The surface this nanobody covered on its target, a bacterial antibiotic biosynthesis monooxygenase, was built from helices and a neighbouring loop. It mixed hydrophobic side chains with charged ones, many of them aspartates.

The target sequence: MIARRWHGIVPKDKADAYLKLMLDVAIPDYRSVAGNRGAWCLRRAEGDVVHFEMLTFWDNLDVIEGFAGTPVDAAKYYDFDDDFLIEKEAHVLHFEVNGTL

The starting nanobody: QVQLQESGGGLVQPGGSLRLSCAASGFTFSDFVMSWVRQAPGEGREWVSFIFDENDDTYYADSVKGRFTIARDNVKNTLYLLMDSLKSDDTAVYYCAKIPSADSGIGKTYWGQGTQVTVSS

The predicted pose of the binder on its target:
Amino acid sequence: MIARRWHGIVPKDKADAYLKLMLDVAIPDYRSVAGNRGAWCLRRAEGDVVHFEMLTFWDNLDVIEGFAGTPVDAAKYYDFDDDFLIEKEAHVLHFEVNGTL
Amino acid sequence: QVQLQESGGGLVQPGGSLRLSCAASGFTFSDFVMSWVRQAPGEGREWVSFIFDENDDTYYADSVKGRFTIARDNVKNTLYLLMDSLKSDDTAVYYCAKIPSADSGIGKTYWGQGTQVTVSS
């Protein structure tokens, strides 16, 4: 099982709108892919910004490649992200999952 | 072919009301999150409201909360924005937006041409 972690930063006054977009657009998008095992939106406030992390779980890298294309570690963005994100990180991290959830 | 056509903009005095409409075609309207987005001259876009494809759940930006109402008619394939208690700060071009659905290969926001709303005394 592979974890995929995306990180982004939004202004504090846009964070609630961005959360709704993550829950109602991004989470269903991840969950629609055969071989997705789970999807979570994490937030952490820090001063005038809010950090977002999309933490997703997948059967293997081949499933993720079907979702993300090549290179598999390229971040994927909706076009509306340009109105929310302070910057767009080019890459995401993948982790081999070991242990019990 | 996705088409979105806004109407109902115009000139109104402060405290006035307008109803914007967005006629949608080329997709199954009820399956998609829809939004109203506004842009004032020289400013970034502001996402003023969303209406979600299930339960007709809604979201409003703080700048319009309590004054604006988003609605959809899934029979007529029409999105509405009812704007009350209009202020000069509400002056903008208002766009109807179709938010991408699930499937990462085809996710694209579609925009209408916009309708001008002008609030001035």

Every structure and binding effect described here was predicted by computation, not measured. Residues are numbered sequentially along each chain, without an antibody numbering scheme. Each design made one substitution in the working design, meaning the best variant up to that point.

## Design 1: position 104

The computed result for S to K at position 104 was weaker binding. In the binder's CDR3 loop, S104 had rested against target F67 and hydrogen-bonded to its backbone. The lysine variant could not be placed reliably, so we can only infer that a long, charged chain was a poor substitute for that small hydroxyl. Serine stayed.

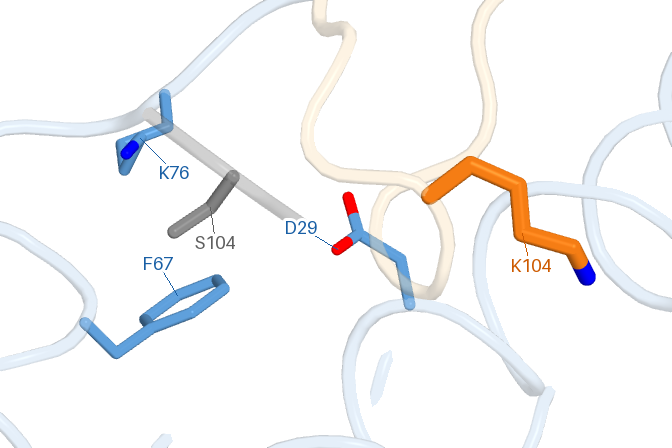
S (gray) to K (orange) at position 104, overlaid on the earlier pose, with target D29, F67 and K76 in blue. In every panel, a dashed line is a polar contact in that particular model; the discussion ignores those that don't recur across predictions.

## Design 2: position 109

Think of T to H at position 109 as a predicted downgrade to binding. T109, in CDR3, had hydrogen-bonded through its backbone to target D79, while the variant had no dependable pose. Histidine offers the same backbone groups, so its larger ring may have disturbed how the loop sat. Threonine was kept.

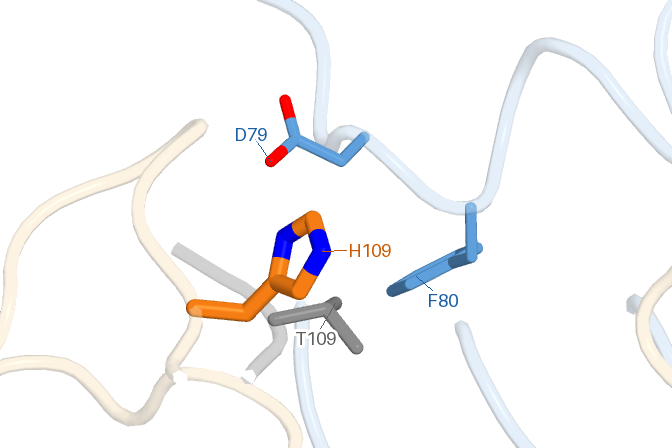
T to H at position 109, beside target D79 and F80.

## Design 3: position 53

Following D to I at position 53, the modelled complex was more stable. D53, in CDR2, had made no lasting contact, whereas isoleucine lay against target D24 and formed a backbone hydrogen bond to it. Removing a negative charge near that aspartate plausibly helped.

The pose also shifted. Binder V33 gained contact with target D24 and V25, and binder W47 with target D79, while target D83 lost its salt bridge and packing with binder R45 and its hydrogen bond with W47. This became the working design.

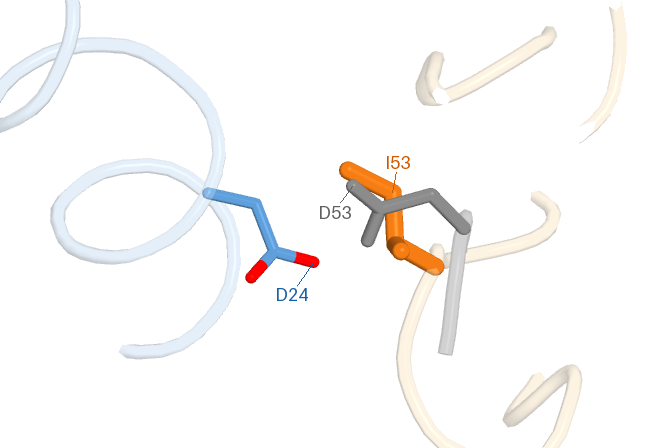
D to I at position 53, with the old binder overlaid on the new pose beside target D24.

## Design 4: position 33

With V to W introduced at position 33, what we saw was far looser predicted binding. The binder's V33, in CDR1, had nestled against target D24 and V25. Tryptophan gave no trustworthy pose, probably because its double ring needed more room than the helix allowed. Valine remained.

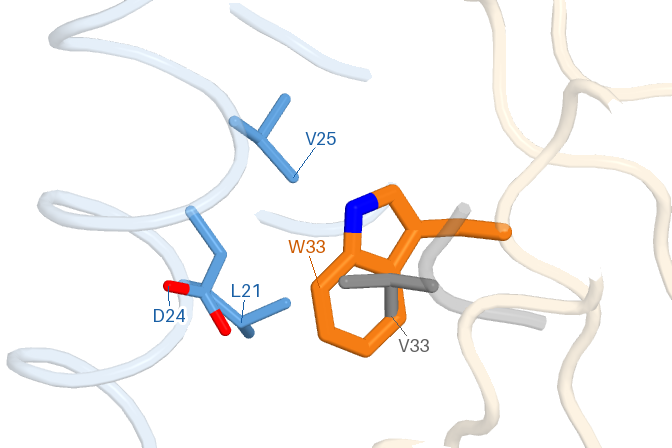
V to W at position 33, facing target L21, D24 and V25.

## Design 5: position 50

F to R at position 50 rendered the binder far less potent in the prediction. F50, in CDR2, had sat against a hydrophobic cluster of target L21, F80 and F84. No reliable arrangement emerged for arginine, whose charge would likely be costly to bury there, and it was dropped.

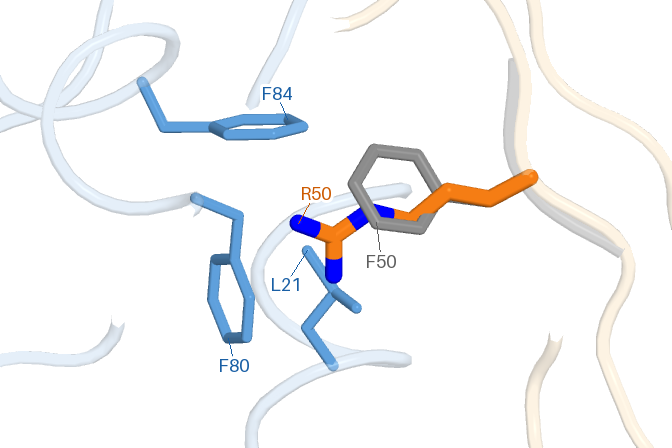
F to R at position 50, overlaid on the earlier pose with target L21, F80 and F84.

## Design 6: position 52

For F to H at position 52, computed binding was much weaker. This CDR2 phenylalanine had leaned on target K20 and L21, and the variant's placement was uncertain. Histidine is smaller and more polar, so it may have been a poor partner for leucine and the hydrocarbon stem of lysine. F52 stayed.

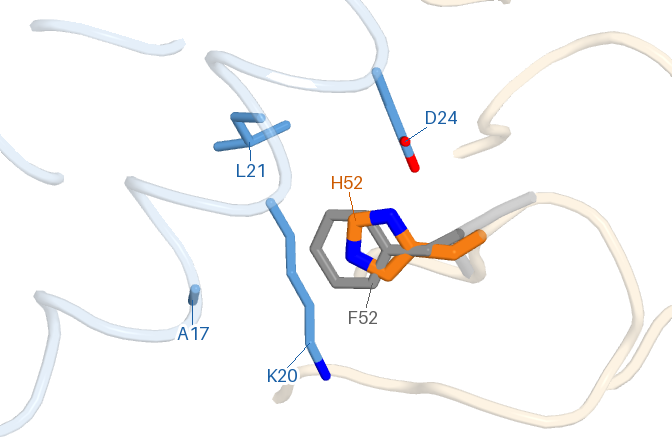
F to H at position 52, overlaid on the earlier pose with target A17, K20, L21 and D24.

## Design 7: position 101

Think of S to G at position 101 as a large upgrade to predicted binding. The CDR3 serine had only grazed target D29, and glycine lightly brushed target V25, P28, D29 and S32. Next door, binder P100 gained packing against target V25, while binder A102 lost contact with target P28.

Glycine has no side chain and allows unusual backbone angles, either of which might have let the loop settle closer to the helix. It joined I53 in the working design.

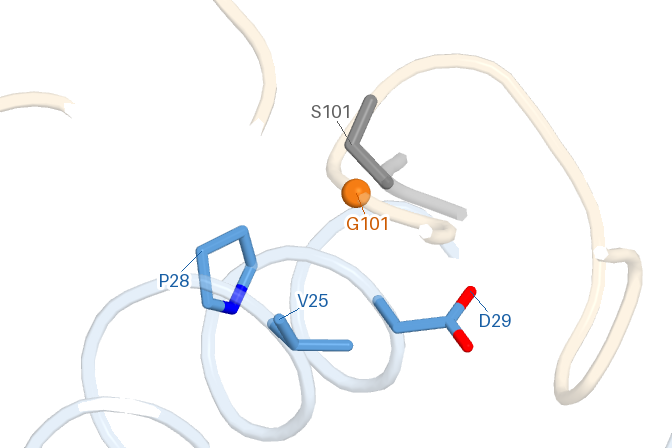
S to G at position 101, near target V25, P28 and D29.

## Design 8: position 33

After V to Y at position 33, the complex was predicted to be far less stable. Valine's fit against target D24 and V25 gave way to an unresolved pose. As with tryptophan, a bulky aromatic ring seemed too much for this spot, and valine was retained.

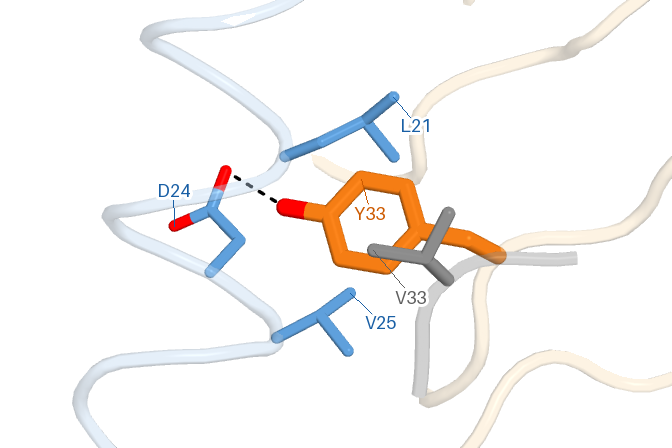
V to Y at position 33, facing target L21, D24 and V25.

## Design 9: position 106

When I to G was introduced at position 106, modelled binding held about steady. The CDR3 isoleucine had only skimmed target D29, and glycine just reached target K76. With so little contact to lose, the side chain apparently contributed little. The working design kept I106.

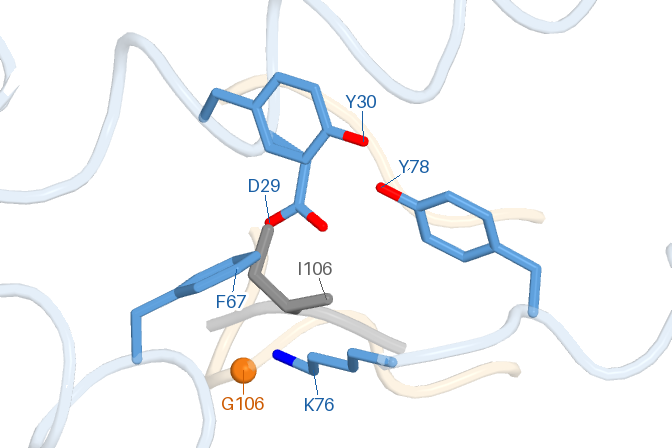
I to G at position 106, with target D29, Y30, F67, K76 and Y78.

## Design 10: position 99

I to L at position 99 made the nanobody a more potent binder in the model. Both versions of this CDR3 residue pressed against target V25 and F80, so the contacts alone did not explain the gain. Leucine branches farther from the backbone and may have fitted that hydrophobic space more comfortably. It was carried forward.

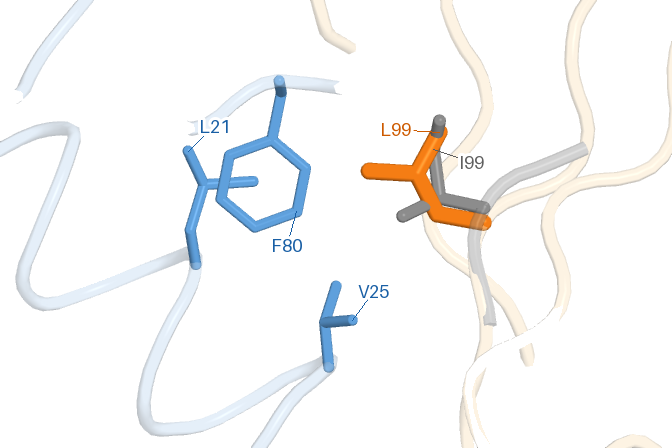
I to L at position 99, beside target L21, V25 and F80.

## Design 11: position 106

Computed binding for I to Y at position 106 was essentially unaltered. In the updated working design, I106 lay against target F67. Tyrosine kept that contact, reached the target's V33 and G66, and made a backbone hydrogen bond to target K76. The extra contacts brought no clear benefit, so isoleucine stayed.

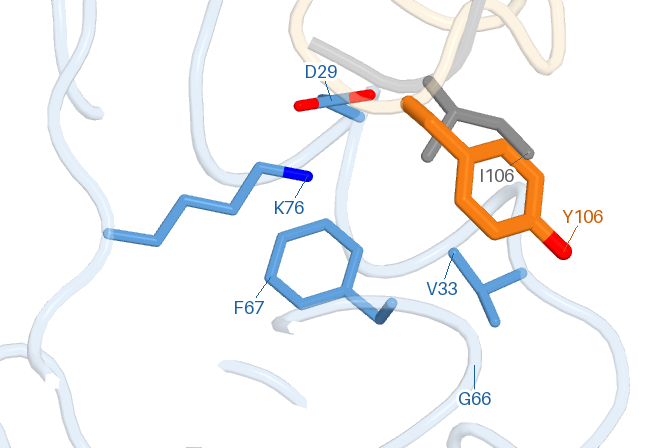
I to Y at position 106, with target D29, V33, G66, F67 and K76.

## Design 12: position 101

G to A at position 101 amounted to a downgrade in predicted binding. Like glycine, alanine made only glancing contacts with the target helix. Binder A102 regained target P28, but binder T109 lost its hydrogen bond to target D79. Even one methyl group seemed enough to reposition the loop, and glycine was kept.

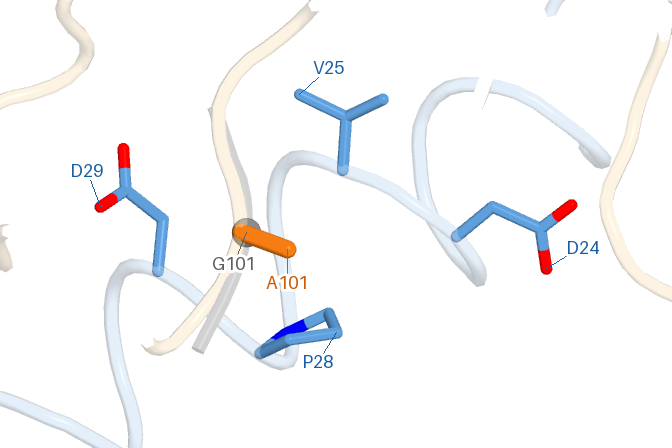
G to A at position 101, near target D24, V25, P28 and D29.

## Design 13: position 106

Following I to L at position 106, the modelled complex was about equally stable. Leucine traded packing against target F67 for backbone hydrogen bonds to target D29 and K76. Here too the position appeared tolerant, and the working design was unchanged.

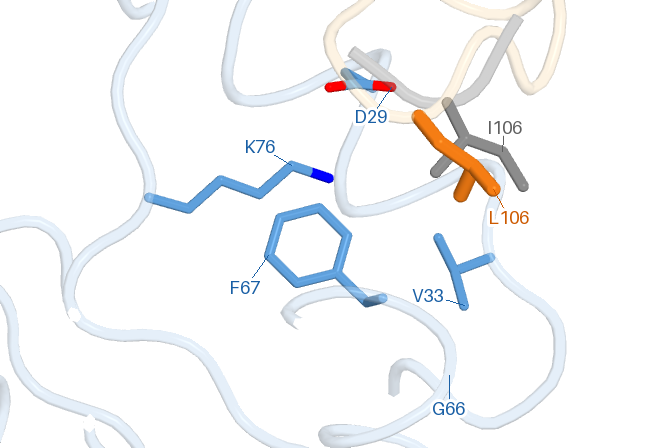
I to L at position 106, with target D29, V33, G66, F67 and K76.

## Design 14: position 52

Introducing F to W at position 52 gave much looser predicted binding. Tryptophan preserved the contacts with target K20 and L21 and added A17. However, binder I53 lost its backbone hydrogen bond to target D24, and binder D57 no longer rested on target K20. The larger ring may have displaced its CDR2 neighbours, and it was set aside.

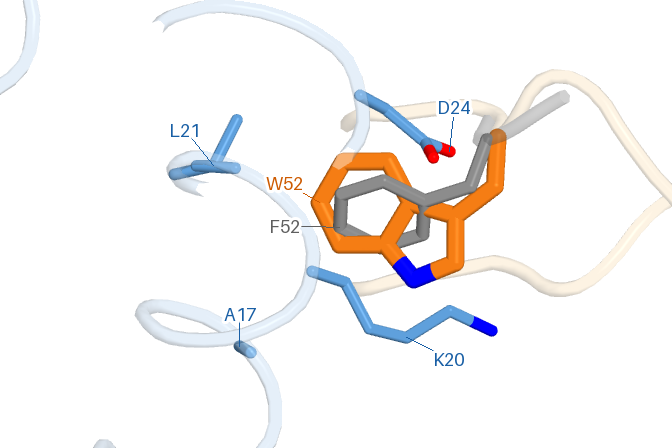
F to W at position 52, beside target A17, K20, L21 and D24.

## Design 15: position 101

G to L at position 101 left the binder far less potent in the prediction. Leucine made real contact with target P28, which glycine had only brushed, but the hydrogen bond from binder T109 to target D79 disappeared again. A heavier penalty than alanine's suggested crowding. Glycine stayed.

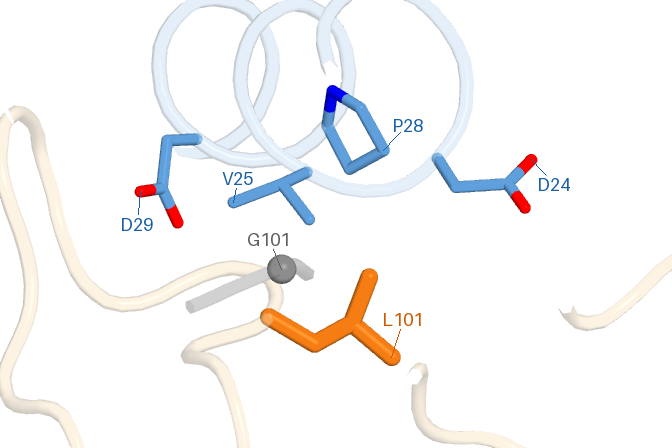
G to L at position 101, near target D24, V25, P28 and D29.

## Design 16: position 100

The computation for P to F at position 100 gave far weaker binding. Proline had touched target V25, D29 and Y78, and phenylalanine held only D29. Binder G107 also lost its backbone hydrogen bond to that aspartate. New contacts, from binder F52 to target A17 and binder I106 to target Y30 and Y78, did not compensate. Proline, whose compact ring probably braced CDR3, was retained.

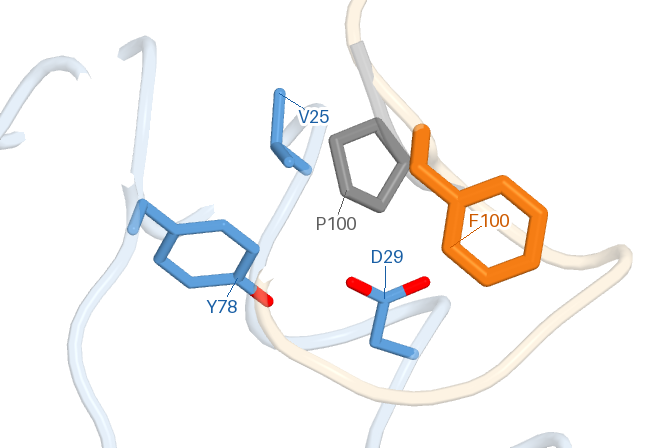
P to F at position 100, with target V25, D29 and Y78.

## Design 17: position 33

Think of V to A at position 33 as roughly neutral for predicted binding. Alanine scarcely reached target D24 and V25, where valine had packed, while binder F52 picked up target A17. This position seemed to tolerate shrinking much better than added bulk. Without a gain, valine remained.

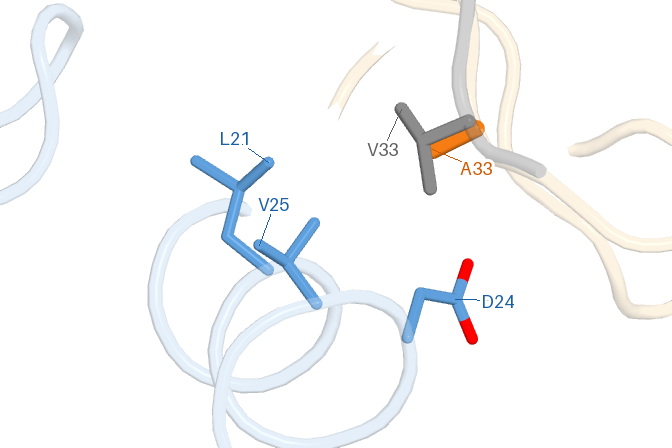
V to A at position 33, facing target L21, D24 and V25.

## Design 18: position 100

After P to D at position 100, the predicted complex was less stable. Aspartate lost target Y78 and made only faint contact with V25 and D29, though binder F52 gained target A17. Losing proline's shape was again a likely cause, perhaps compounded by a negative charge near target D29. Proline stayed.

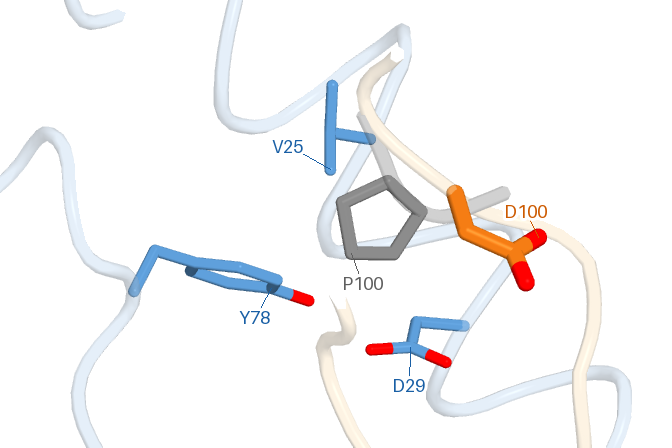
P to D at position 100, with target V25, D29 and Y78.

## Design 19: position 57

With D to E introduced at position 57, we saw about the same predicted binding. Both acidic residues reached from CDR2 to lie against target K20 and form a salt bridge with it. The flexible lysine presumably accommodated the extra length, and D57 was kept.

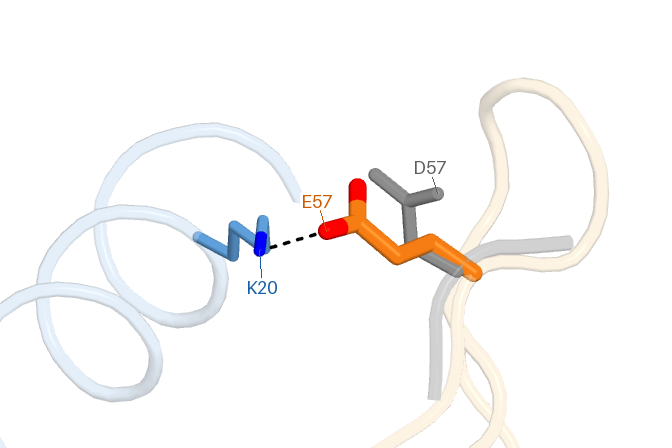
D to E at position 57, beside target K20.

## The resulting nanobody

The best variant was design 10, which combined D to I at position 53, S to G at position 101 and I to L at position 99. It was predicted to bind far better than the starting nanobody, with a confidently modelled interface.

Its sequence: QVQLQESGGGLVQPGGSLRLSCAASGFTFSDFVMSWVRQAPGEGREWVSFIFIENDDTYYADSVKGRFTIARDNVKNTLYLLMDSLKSDDTAVYYCAKLPGADSGIGKTYWGQGTQVTVSS

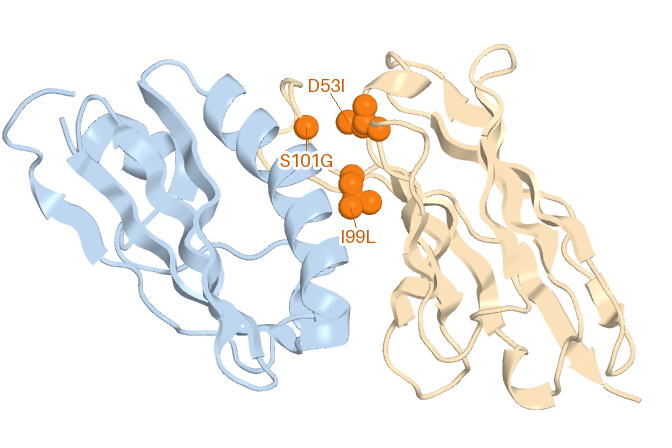
The whole final complex, with the target pale blue, the binder pale orange and the substituted side chains as orange spheres.

## What this target wants

The predictions favored a hydrophobic centre, with binder F50, F52 and L99 covering target L21, V25, F80 and F84. Leucine outperformed isoleucine at 99, and phenylalanine was strongly preferred to arginine at 50 and to histidine or tryptophan at 52. Binder W47 and Y59 extended this surface, although neither was varied.

Around that centre, they favored isoleucine over aspartate at binder position 53, next to target D24, and accepted either acidic residue at 57, opposite target K20. CDR3 did best with proline at 100 and glycine at 101, while position 106 tolerated everything tried there.

The substitutions to avoid, by these predictions, were mostly those that added bulk close to the target: aromatic rings at binder positions 33 and 100, side chains at 101, lysine at 104 and histidine at 109. Aspartate at 53 or 100, near the target's own acidic residues, was also disfavored.